Designing a nanobody against a Bacillus Knr4/Smi1-like protein

The chemical problem at this site was how to cover a greasy patch surrounded by charge. A helix on the target, a Knr4/Smi1-like domain-containing protein from Bacillus, presented hydrophobic side chains among glutamates, an aspartate and an arginine, with more charges on the neighbouring loops. Burying the former is generally favourable, whereas stripping water from the latter carries a cost.

The target sequence was: MNLNFEYTFKQIKAEDIEIFERLNGLELPEDYKSFLLRDNGGKSNRRRFTTKDDVVTSSIMMFFPLSEETENNLQNSLNYYIKGNKLPSRLIPIGKDPADNIICMSIHGSDIGSVYHCHTYQIKNEAELEAKFIREIASSFTEFINKLSEK

The binder, a nanobody of 124 residues, started as: QVQLVESGGGLVQAGGSLRLSCAASERDFSIQAMGWFRQAPGKEREFVAAIILLIGKTDYADSVKGRFTISRDNNKNTISLQMNSLKPEDTAVYYCAASTSYLHYTDESLYSHWGQGTQVTVSS

The predicted pose of the binder on its target:
């Protein structure tokens, strides 16, 4: 389950995650919280994945941290994609790929913990939000981490 | 810019009580945490208590747990510190502080707004 990181963000405590959950009215899976407590986001050595349907091969180029050291963080991504109705409300963004597509994890419903590649669509001249494709990578965050490869 | 003004300091005998108040000069909706820090002569400033404004969560330094209570007054950008069972080692200048972040709220370096401080002296 452990990843080595090229860089990571300032370490957080369980209390920081609790405040995030209460402020946003959500609960994170325990394996994902353990990950955040060990390494608060960043860029891992193993980052390549293929979706379960073999359609998308990509990389998680950055795990979003619980941090204000970067604009690419859990709170800002949640605000933009979920509270902004660009992706289904059961999901939380957890990282991005090289093309700024979003890796998400389900936190509600029958698929809690499942990890998805979300092909996001942005209309520069119109305020429309559409997720074109949401493809399963893994059935849990732990499975997702274990699937990642160097290439 | 928001300014913080402490009040309620003074001289008190050991075992006594004091209530500190901190009022902001204007409302600043970007502030997410407020807290109290203290500095005794010859020592570094240390965390005492904090409150996360939107959710009301509080936290305390171990040395004051059970004796001090941080609370929000009727005014949303005004906080108080009720200090009971005071000891000589509580003697310090007490500072009110405010931050635009709740992350690491016991770390003084993340607080952007500070009051001038109010002296609390506890005699034996």
């Amino acid at each position: 389950m452990n990843l080595n990181f090229e860089y990571t963000f300032k370490q957080i405590k369980a209390e920081d995650i609790e405040i995030f959950e209460r402020l946003n009215g959500l609960e994170l899976p325990e394996d994902y919280k353990s990950f955040l407590l060990r390494d608060n986001g960043g860029k891992s050595n193993r980052r390549r994945f293929t979706t379960k349907d073999d359609v998308v091969t990509s990389s998680i180029m950055m795990f979003f941290p619980l941090s204000e050291e970067t604009e690419n963080n859990l709170q800002n991504s949640l605000n933009y994609y979920i509270k902004g109705n660009k992706l289904p409300s059961r999901l939380i963004p957890i990282g991005k790929d090289p093309a700024d597509n979003i890796i998400c994890m389900s936190i509600h419903g029958s698929d809690i913990g499942s990890v998805y590649h979300c092909h996001t669509y942005q209309i520069k001249n119109e305020a429309e939000l559409e997720a074109k494709f949401i493809r399963e990578i893994a059935s849990s965050f732990t499975e997702f981490i274990n699937k990642l490869s160097e290439k | 810019q928001v300014q913080l003004v402490e009040s309620g300091g003074g001289l008190v005998q050991a075992g006594g009580s004091l209530r500190l108040s901190c009022a902001a000069s204007e409302r600043d909706f970007s502030i997410q945490a407020m807290g109290w820090f203290r500095q005794a002569p010859g020592k570094e400033r240390e965390f005492v208590a904090a409150i996360i404004l939107l959710i009301g969560k509080t936290d305390y330094a171990d040395s004051v747990k059970g004796r001090f209570t941080i609370s929000r007054d009727n005014n949303k950008n005004t906080i108080s510190l009720q200090m009971n069972s005071l000891k000589p080692e509580d003697t310090a200048v007490y500072y009110c502080a405010a931050s635009t972040s709740y992350l690491h709220y016991t770390d003084e370096s993340l607080y952007s707004h500070w009051g001038q401080g109010t002296q609390v002296t506890v005699s034996s």

Every structure and binding outcome here came from computational prediction, and none was measured. Residues are numbered sequentially along each chain, without an antibody numbering scheme. The binder reached the site with its CDR2 and CDR3 loops, and each variant was built on, and compared with, the best design so far, which I call the template.

1. We began with Leu54 to Phe in CDR2 and Tyr105 to Trp in CDR3. Leu54 had rested on the target's Leu23, and Tyr105 on its Ile19. The predicted outcome for engagement of the target was a loss. The binder could not be placed reliably. Both replacements added bulk, so crowding was plausible, but neither could be singled out.

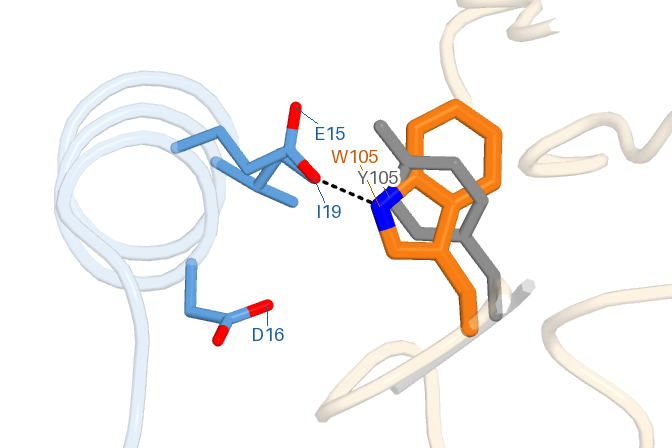
Tyr105 to Trp is shown near Glu15, Asp16 and Ile19, with the old side chain gray, the new one orange and target residues blue. Here and below, any dashes link polar atoms that lie close in one sampled model; the text counts only contacts that most of the models share.

2. Next came Asp59 to Arg in CDR2 and Ser101 to Asn in CDR3. Asp59 had sat near the like charge of the target's Glu15, while Ser101 hydrogen-bonded to its Glu68. With this variant, binding was expected to fall far below that of the template. No dependable complex emerged, so there were no contacts to explain why an apparently sensible charge reversal, or its companion replacement, fared badly.

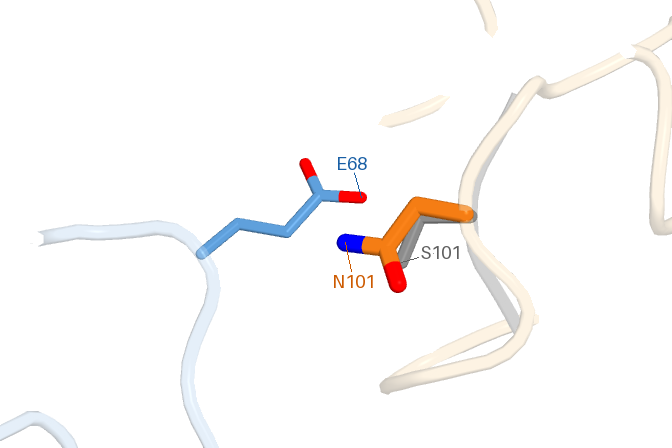
Ser101 to Asn is shown beside the target's Glu68.

3. This variant combined Phe29 to Ser in CDR1 with Asp107 to Glu in CDR3. Phe29 had made no lasting contact with the target, whereas Asp107 formed a salt bridge with its Lys10. In predicted binding, the pair made the binder superior to the template, and both were carried forward. Ser29 also stayed off the interface, and Glu107 kept the bridge. Glutamate's longer reach may have helped, although the two effects were not separated.

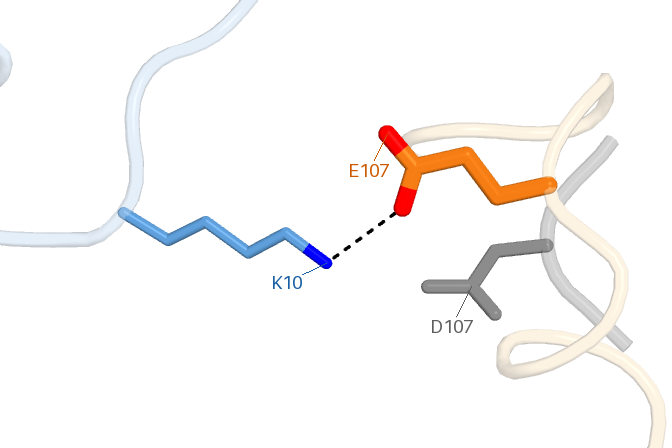
Asp107 to Glu is shown with the target's Lys10.

4. Then came Lys57 to Tyr in CDR2. In the template, the lysine formed a salt bridge with the target's Glu18 and leaned on Ile19. The predicted outcome was a large improvement, and this variant became the template. Tyr57 lay against Glu15, Glu18 and Ile19. A broad ring covering the isoleucine and the glutamates' carbon stems was probably worth more than an exposed ion pair.

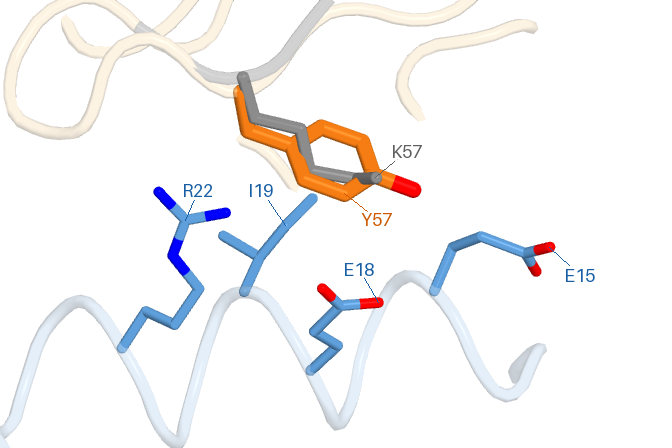
Lys57 to Tyr is shown with the target's Glu15, Glu18, Ile19 and Arg22.

5. Tyr57 to Lys and Glu107 to Asp restored two starting residues, removing that ring and shortening the partner of the target's Lys10. Binding was expected to decrease sharply relative to the template. Lys57 touched only Ile19, Asp107 hardly reached Lys10, and the backbone of the binder's Ile55 lost a hydrogen bond to the target's Arg22. This fitted the preceding results, without dividing the loss between the two positions.

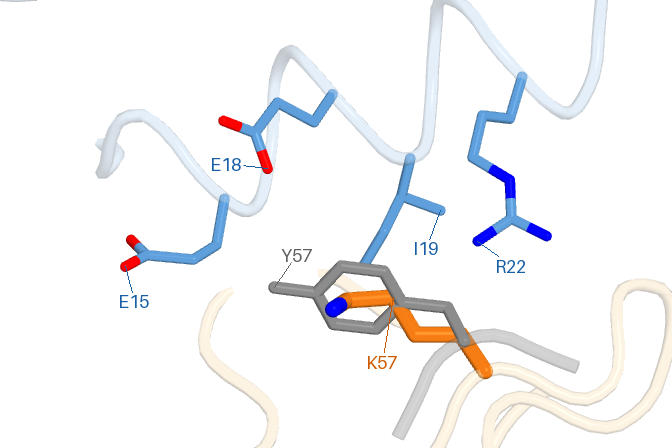
Tyr57 to Lys is shown with the target's Glu15, Glu18, Ile19 and Arg22.

6. Ser101 to Glu replaced the hydroxyl that hydrogen-bonded to the target's Glu68. By prediction, it left the binder far inferior to the template. Glu101 found no stable partner on the target. The likely reason was repulsion, since a carboxylate had been introduced where another was already waiting.

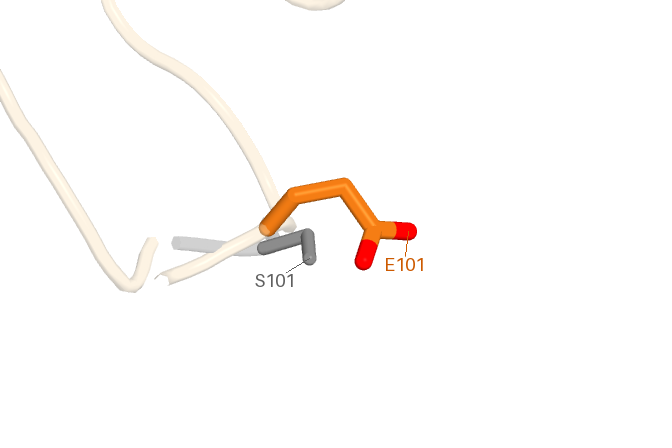
Ser101 to Glu is shown with the old binder laid onto the new pose and no target residue near enough to draw.

7. Ile55 to Tyr in CDR2 came with Tyr105 to Arg. Ile55 had nestled against the target's Ile19, Arg22 and Leu23, its backbone bonded to Arg22, while Tyr105 now touched Glu15 and Ile19. The computed outcome was a large loss. Tyr55 kept those neighbours but not the hydrogen bond, and Arg105 formed salt bridges with Glu15 and Asp16. Among other shifts, the binder's Asp59 paired with the target's Lys13, but Leu54 left Leu23, and His104 lost Ile12 and its backbone bond to Asp16. New ion pairs apparently could not pay for the disturbed fit.

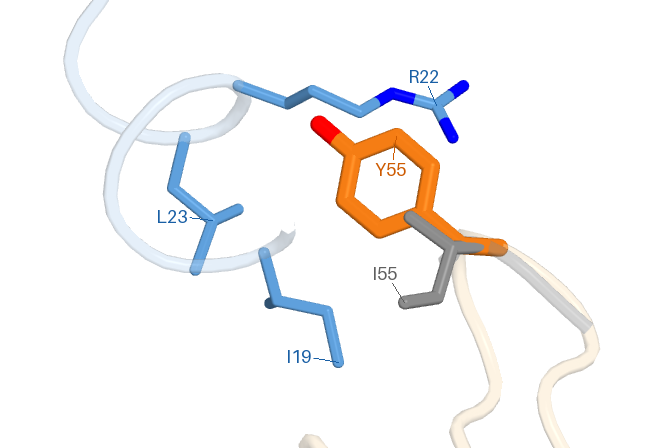
Ile55 to Tyr is shown with the target's Ile19, Arg22 and Leu23, the old binder laid onto the new pose.

8. Tyr105 to Ile, on its own, removed the ring that touched the target's Glu15 and Ile19. Binding was expected to stay about level with the template, which was retained. Ile105 only grazed Ile19, and the binder's Ile55 lost contact with that residue, but Tyr102 gained a hydrogen bond to the target's Gln75. These changes may have offset one another.

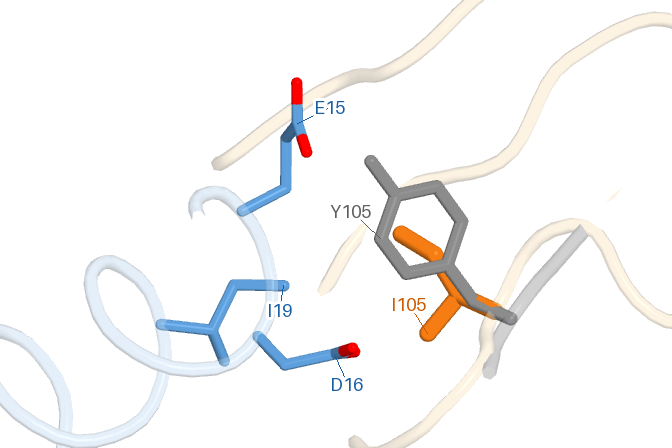
Tyr105 to Ile is shown with the target's Glu15, Asp16 and Ile19.

9. Ile55 to Arg changed the residue seated against the target's Ile19, Arg22 and Leu23. In terms of predicted binding, it made the binder much poorer than the template. The complex could not be modelled with confidence. A long, positive side chain probably suited neither the hydrophobic surface nor the neighbouring arginine.

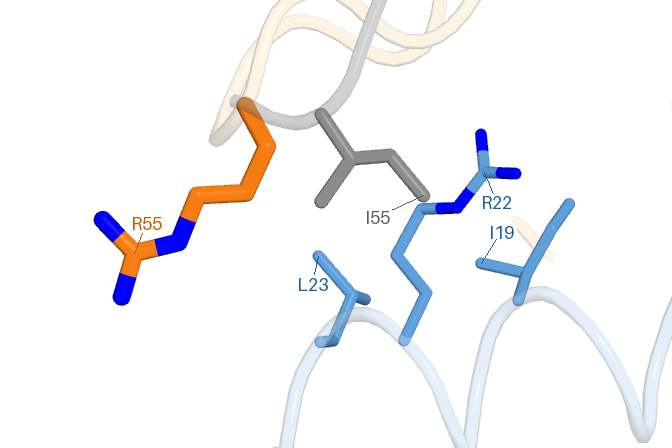
Ile55 to Arg is shown with the target's Ile19, Arg22 and Leu23.

10. Ile52 to Phe and Ile55 to Met changed two CDR2 residues that touched the target's Ile19, with Ile55 also meeting Arg22 and Leu23. The predicted outcome for engagement was a severe loss. The binder's position was again uncertain. Both replacements were hydrophobic, which suggested that shape mattered too, at one position or both.

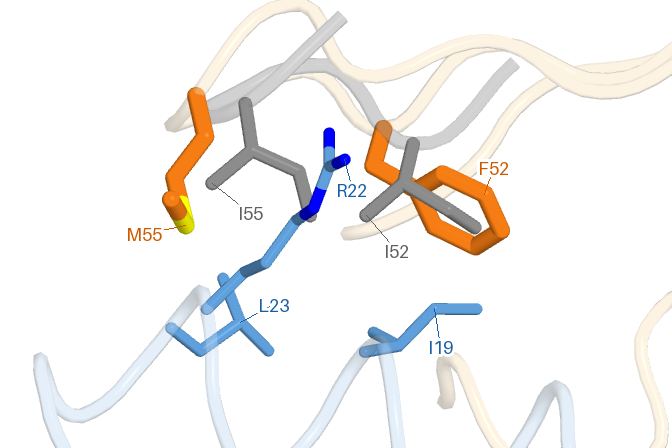
Ile55 to Met and Ile52 to Phe are shown with the target's Ile19, Arg22 and Leu23.

11. Leu54 to Ala was paired with Tyr102 to Gln in CDR3. Leu54 had covered the target's Leu23, and Tyr102 spanned Ile19, Phe20 and Leu23. Binding was expected to decrease relative to the template. Ala54 scarcely reached Leu23, while Gln102 kept Ile19 and Leu23 but lost Phe20. Together they presumably buried less of the greasy patch.

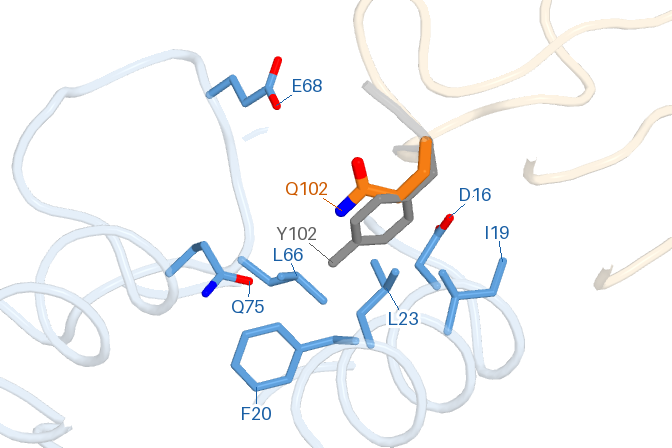
Tyr102 to Gln is shown with target residues including Ile19, Phe20, Leu23 and Gln75.

12. Tyr102 to Trp and Tyr105 to Met exchanged the ring over the target's Ile19, Phe20 and Leu23 and the ring beside Glu15 and Ile19. The modelled binder was inferior to the template. Trp102 added contacts with Asp16 and Leu66, but Met105 merely brushed Ile19, and the binder's Ile55 slipped off it. Similar changes around Ile19 had been tolerated in variant 8, so the tryptophan may have fitted poorly despite its reach, though it was not tested alone.

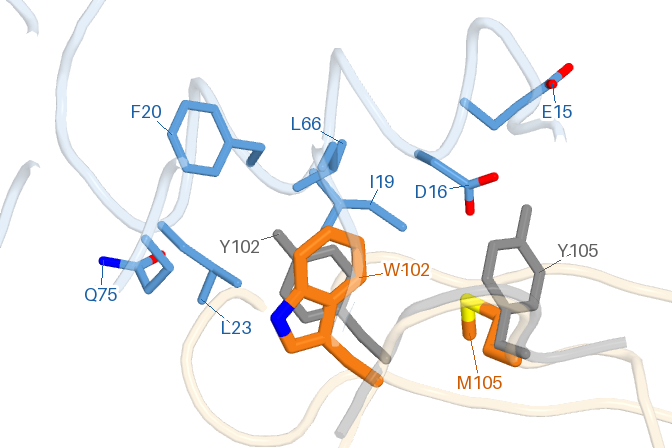
Tyr102 to Trp and Tyr105 to Met are shown with target residues including Asp16, Ile19, Phe20, Leu23 and Leu66.

13. Ser101 to Asn returned by itself, at the hydrogen bond to the target's Glu68. The predicted outcome was essentially no change, and the template stayed. Asn101 rested against Glu68 without that bond, which was apparently dispensable with a neutral residue here. This cast suspicion on Asp59 to Arg in variant 2, although the template had changed since then.

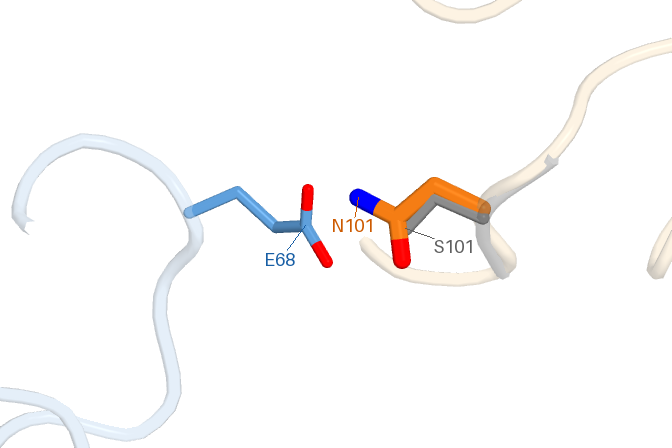
Ser101 to Asn is shown with the target's Glu68.

14. Tyr57 to Phe came with Tyr105 to Leu. Both tyrosines had touched the target's Glu15 and Ile19, and Tyr57 also met Glu18. Binding was expected to remain about level, so neither replacement was kept. Phe57 preserved the tyrosine's contacts, suggesting that the ring mattered more than the hydroxyl. Leu105 touched Ile19, the binder's Ile55 released it, and Tyr102 again bonded to the target's Gln75.

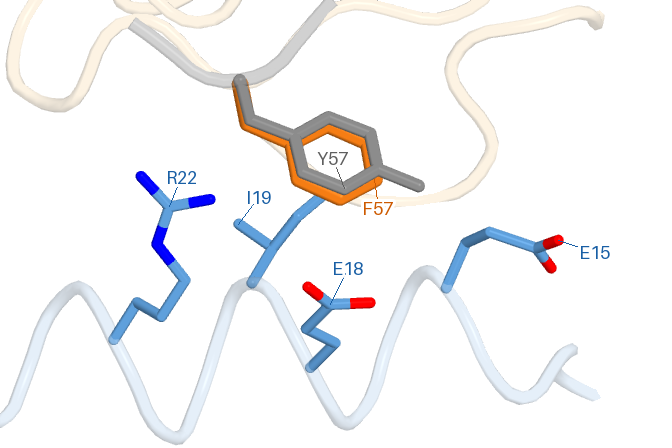
Tyr57 to Phe is shown with the target's Glu15, Glu18, Ile19 and Arg22.

15. Ile55 to Gln put a neutral polar group at the contact with the target's Ile19, Arg22 and Leu23. In predicted binding, it left the binder far behind the template. Gln55 retained only Leu23, and the backbone bond to Arg22 disappeared. Taken with the tyrosine, arginine and methionine variants, this suggested that compact, branched isoleucine both fitted the surface and positioned the backbone.

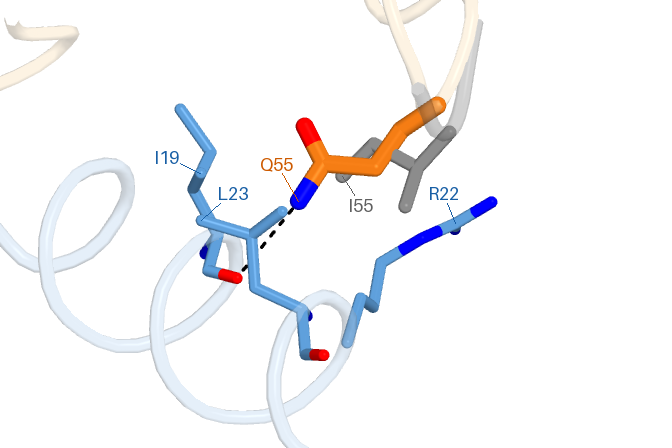
Ile55 to Gln is shown with the target's Ile19, Arg22 and Leu23.

16. Leu103 to His and His104 to Leu swapped two CDR3 neighbours. Leu103 had lain against the target's Asp16, Leu66 and Ser67, while His104 touched Lys10 and Ile12 and bonded to Asp16 through its backbone. The computed outcome was a large loss. No trustworthy arrangement was found. Each side chain probably suited its own surroundings, although either replacement could have caused the damage.

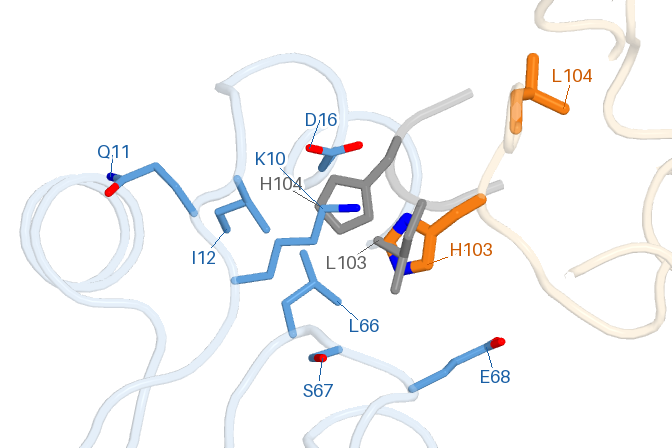
Leu103 to His and His104 to Leu are shown with target residues including Lys10, Ile12, Asp16, Leu66 and Ser67.

17. Leu103 to Met altered just the residue beside the target's Asp16, Leu66 and Ser67. Binding was expected to decrease relative to the template. Met103 kept Leu66 and Ser67 but traded Asp16 for Glu68. The flexible, unbranched chain presumably filled this space less well than leucine.

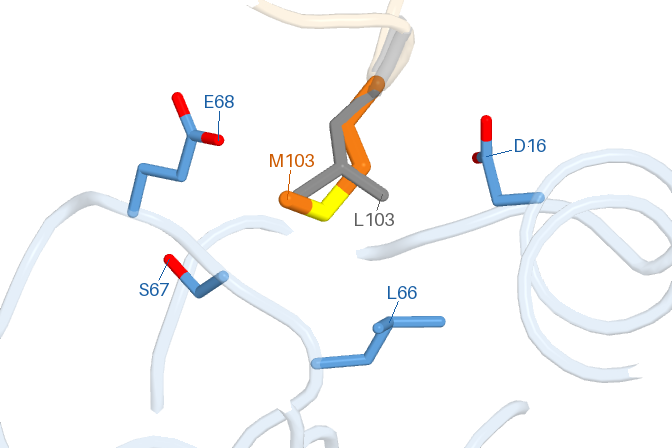
Leu103 to Met is shown with the target's Asp16, Leu66, Ser67 and Glu68.

18. Tyr105 to Ile was combined with Leu110 to Val, also in CDR3. Tyr105 had touched the target's Glu15 and Ile19, while Leu110 had no persistent target contact. By prediction, the pair made the binder superior to the template, and both were kept. As in variant 8, Ile105 skimmed Ile19, Ile55 lost it, and Tyr102 bonded to Gln75. Because Ile105 alone had been neutral, Val110 seemed to make the difference in this combination, but it stayed off the target and the contacts did not explain the gain.

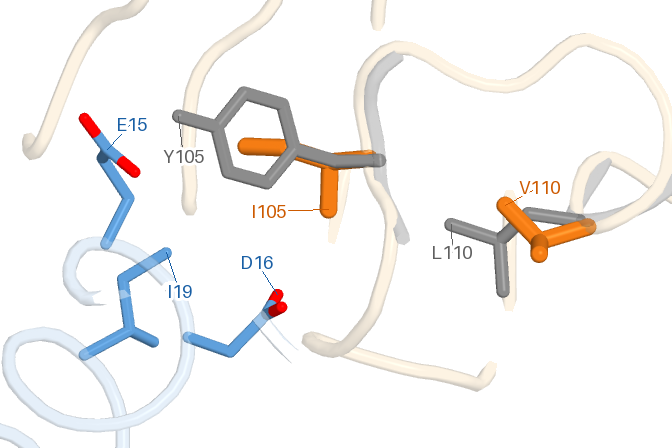
Tyr105 to Ile and Leu110 to Val are shown with the target's Glu15, Asp16 and Ile19.

That last variant was the best overall, with a confidently modelled interface and predicted binding far better than at the start. It carried Phe29 to Ser, Lys57 to Tyr, Tyr105 to Ile, Asp107 to Glu and Leu110 to Val.

Its sequence was: QVQLVESGGGLVQAGGSLRLSCAASERDSSIQAMGWFRQAPGKEREFVAAIILLIGYTDYADSVKGRFTISRDNNKNTISLQMNSLKPEDTAVYYCAASTSYLHITEESVYSHWGQGTQVTVSS

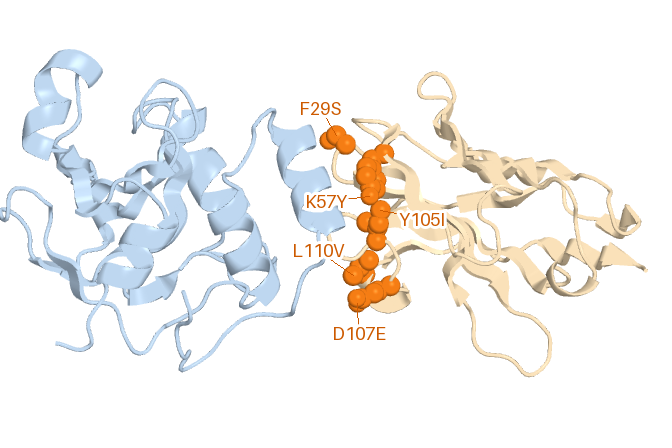
The final complex is shown with the target pale blue, the binder pale orange and the side chains that differ from the start as orange spheres.

So what did this target want? The predictions favoured close-fitting cover for its helix around Ile19, Phe20 and Leu23. In CDR2, that meant an aromatic ring at position 57 and, especially, isoleucine at 55, with its backbone bonded to the target's Arg22. Ile52, Leu54 and Tyr102 completed the cover, though they were only ever changed alongside other residues.

In CDR3, the predictions favoured leucine at 103 against the target's Leu66, His104 with its backbone bonded to Asp16, and glutamate at 107 facing Lys10, the last two also judged only from paired replacements. Position 101 accepted neutral serine or asparagine, and position 105 tolerated isoleucine or leucine in place of tyrosine.

They argued against an acid facing Glu68, long or polar residues at 55, and extra bulk over the hydrophobic patch. Nor did they reward adding arginine simply because the target had acids nearby: at this site, predicted binding seemed to depend more on fit than on added salt bridges.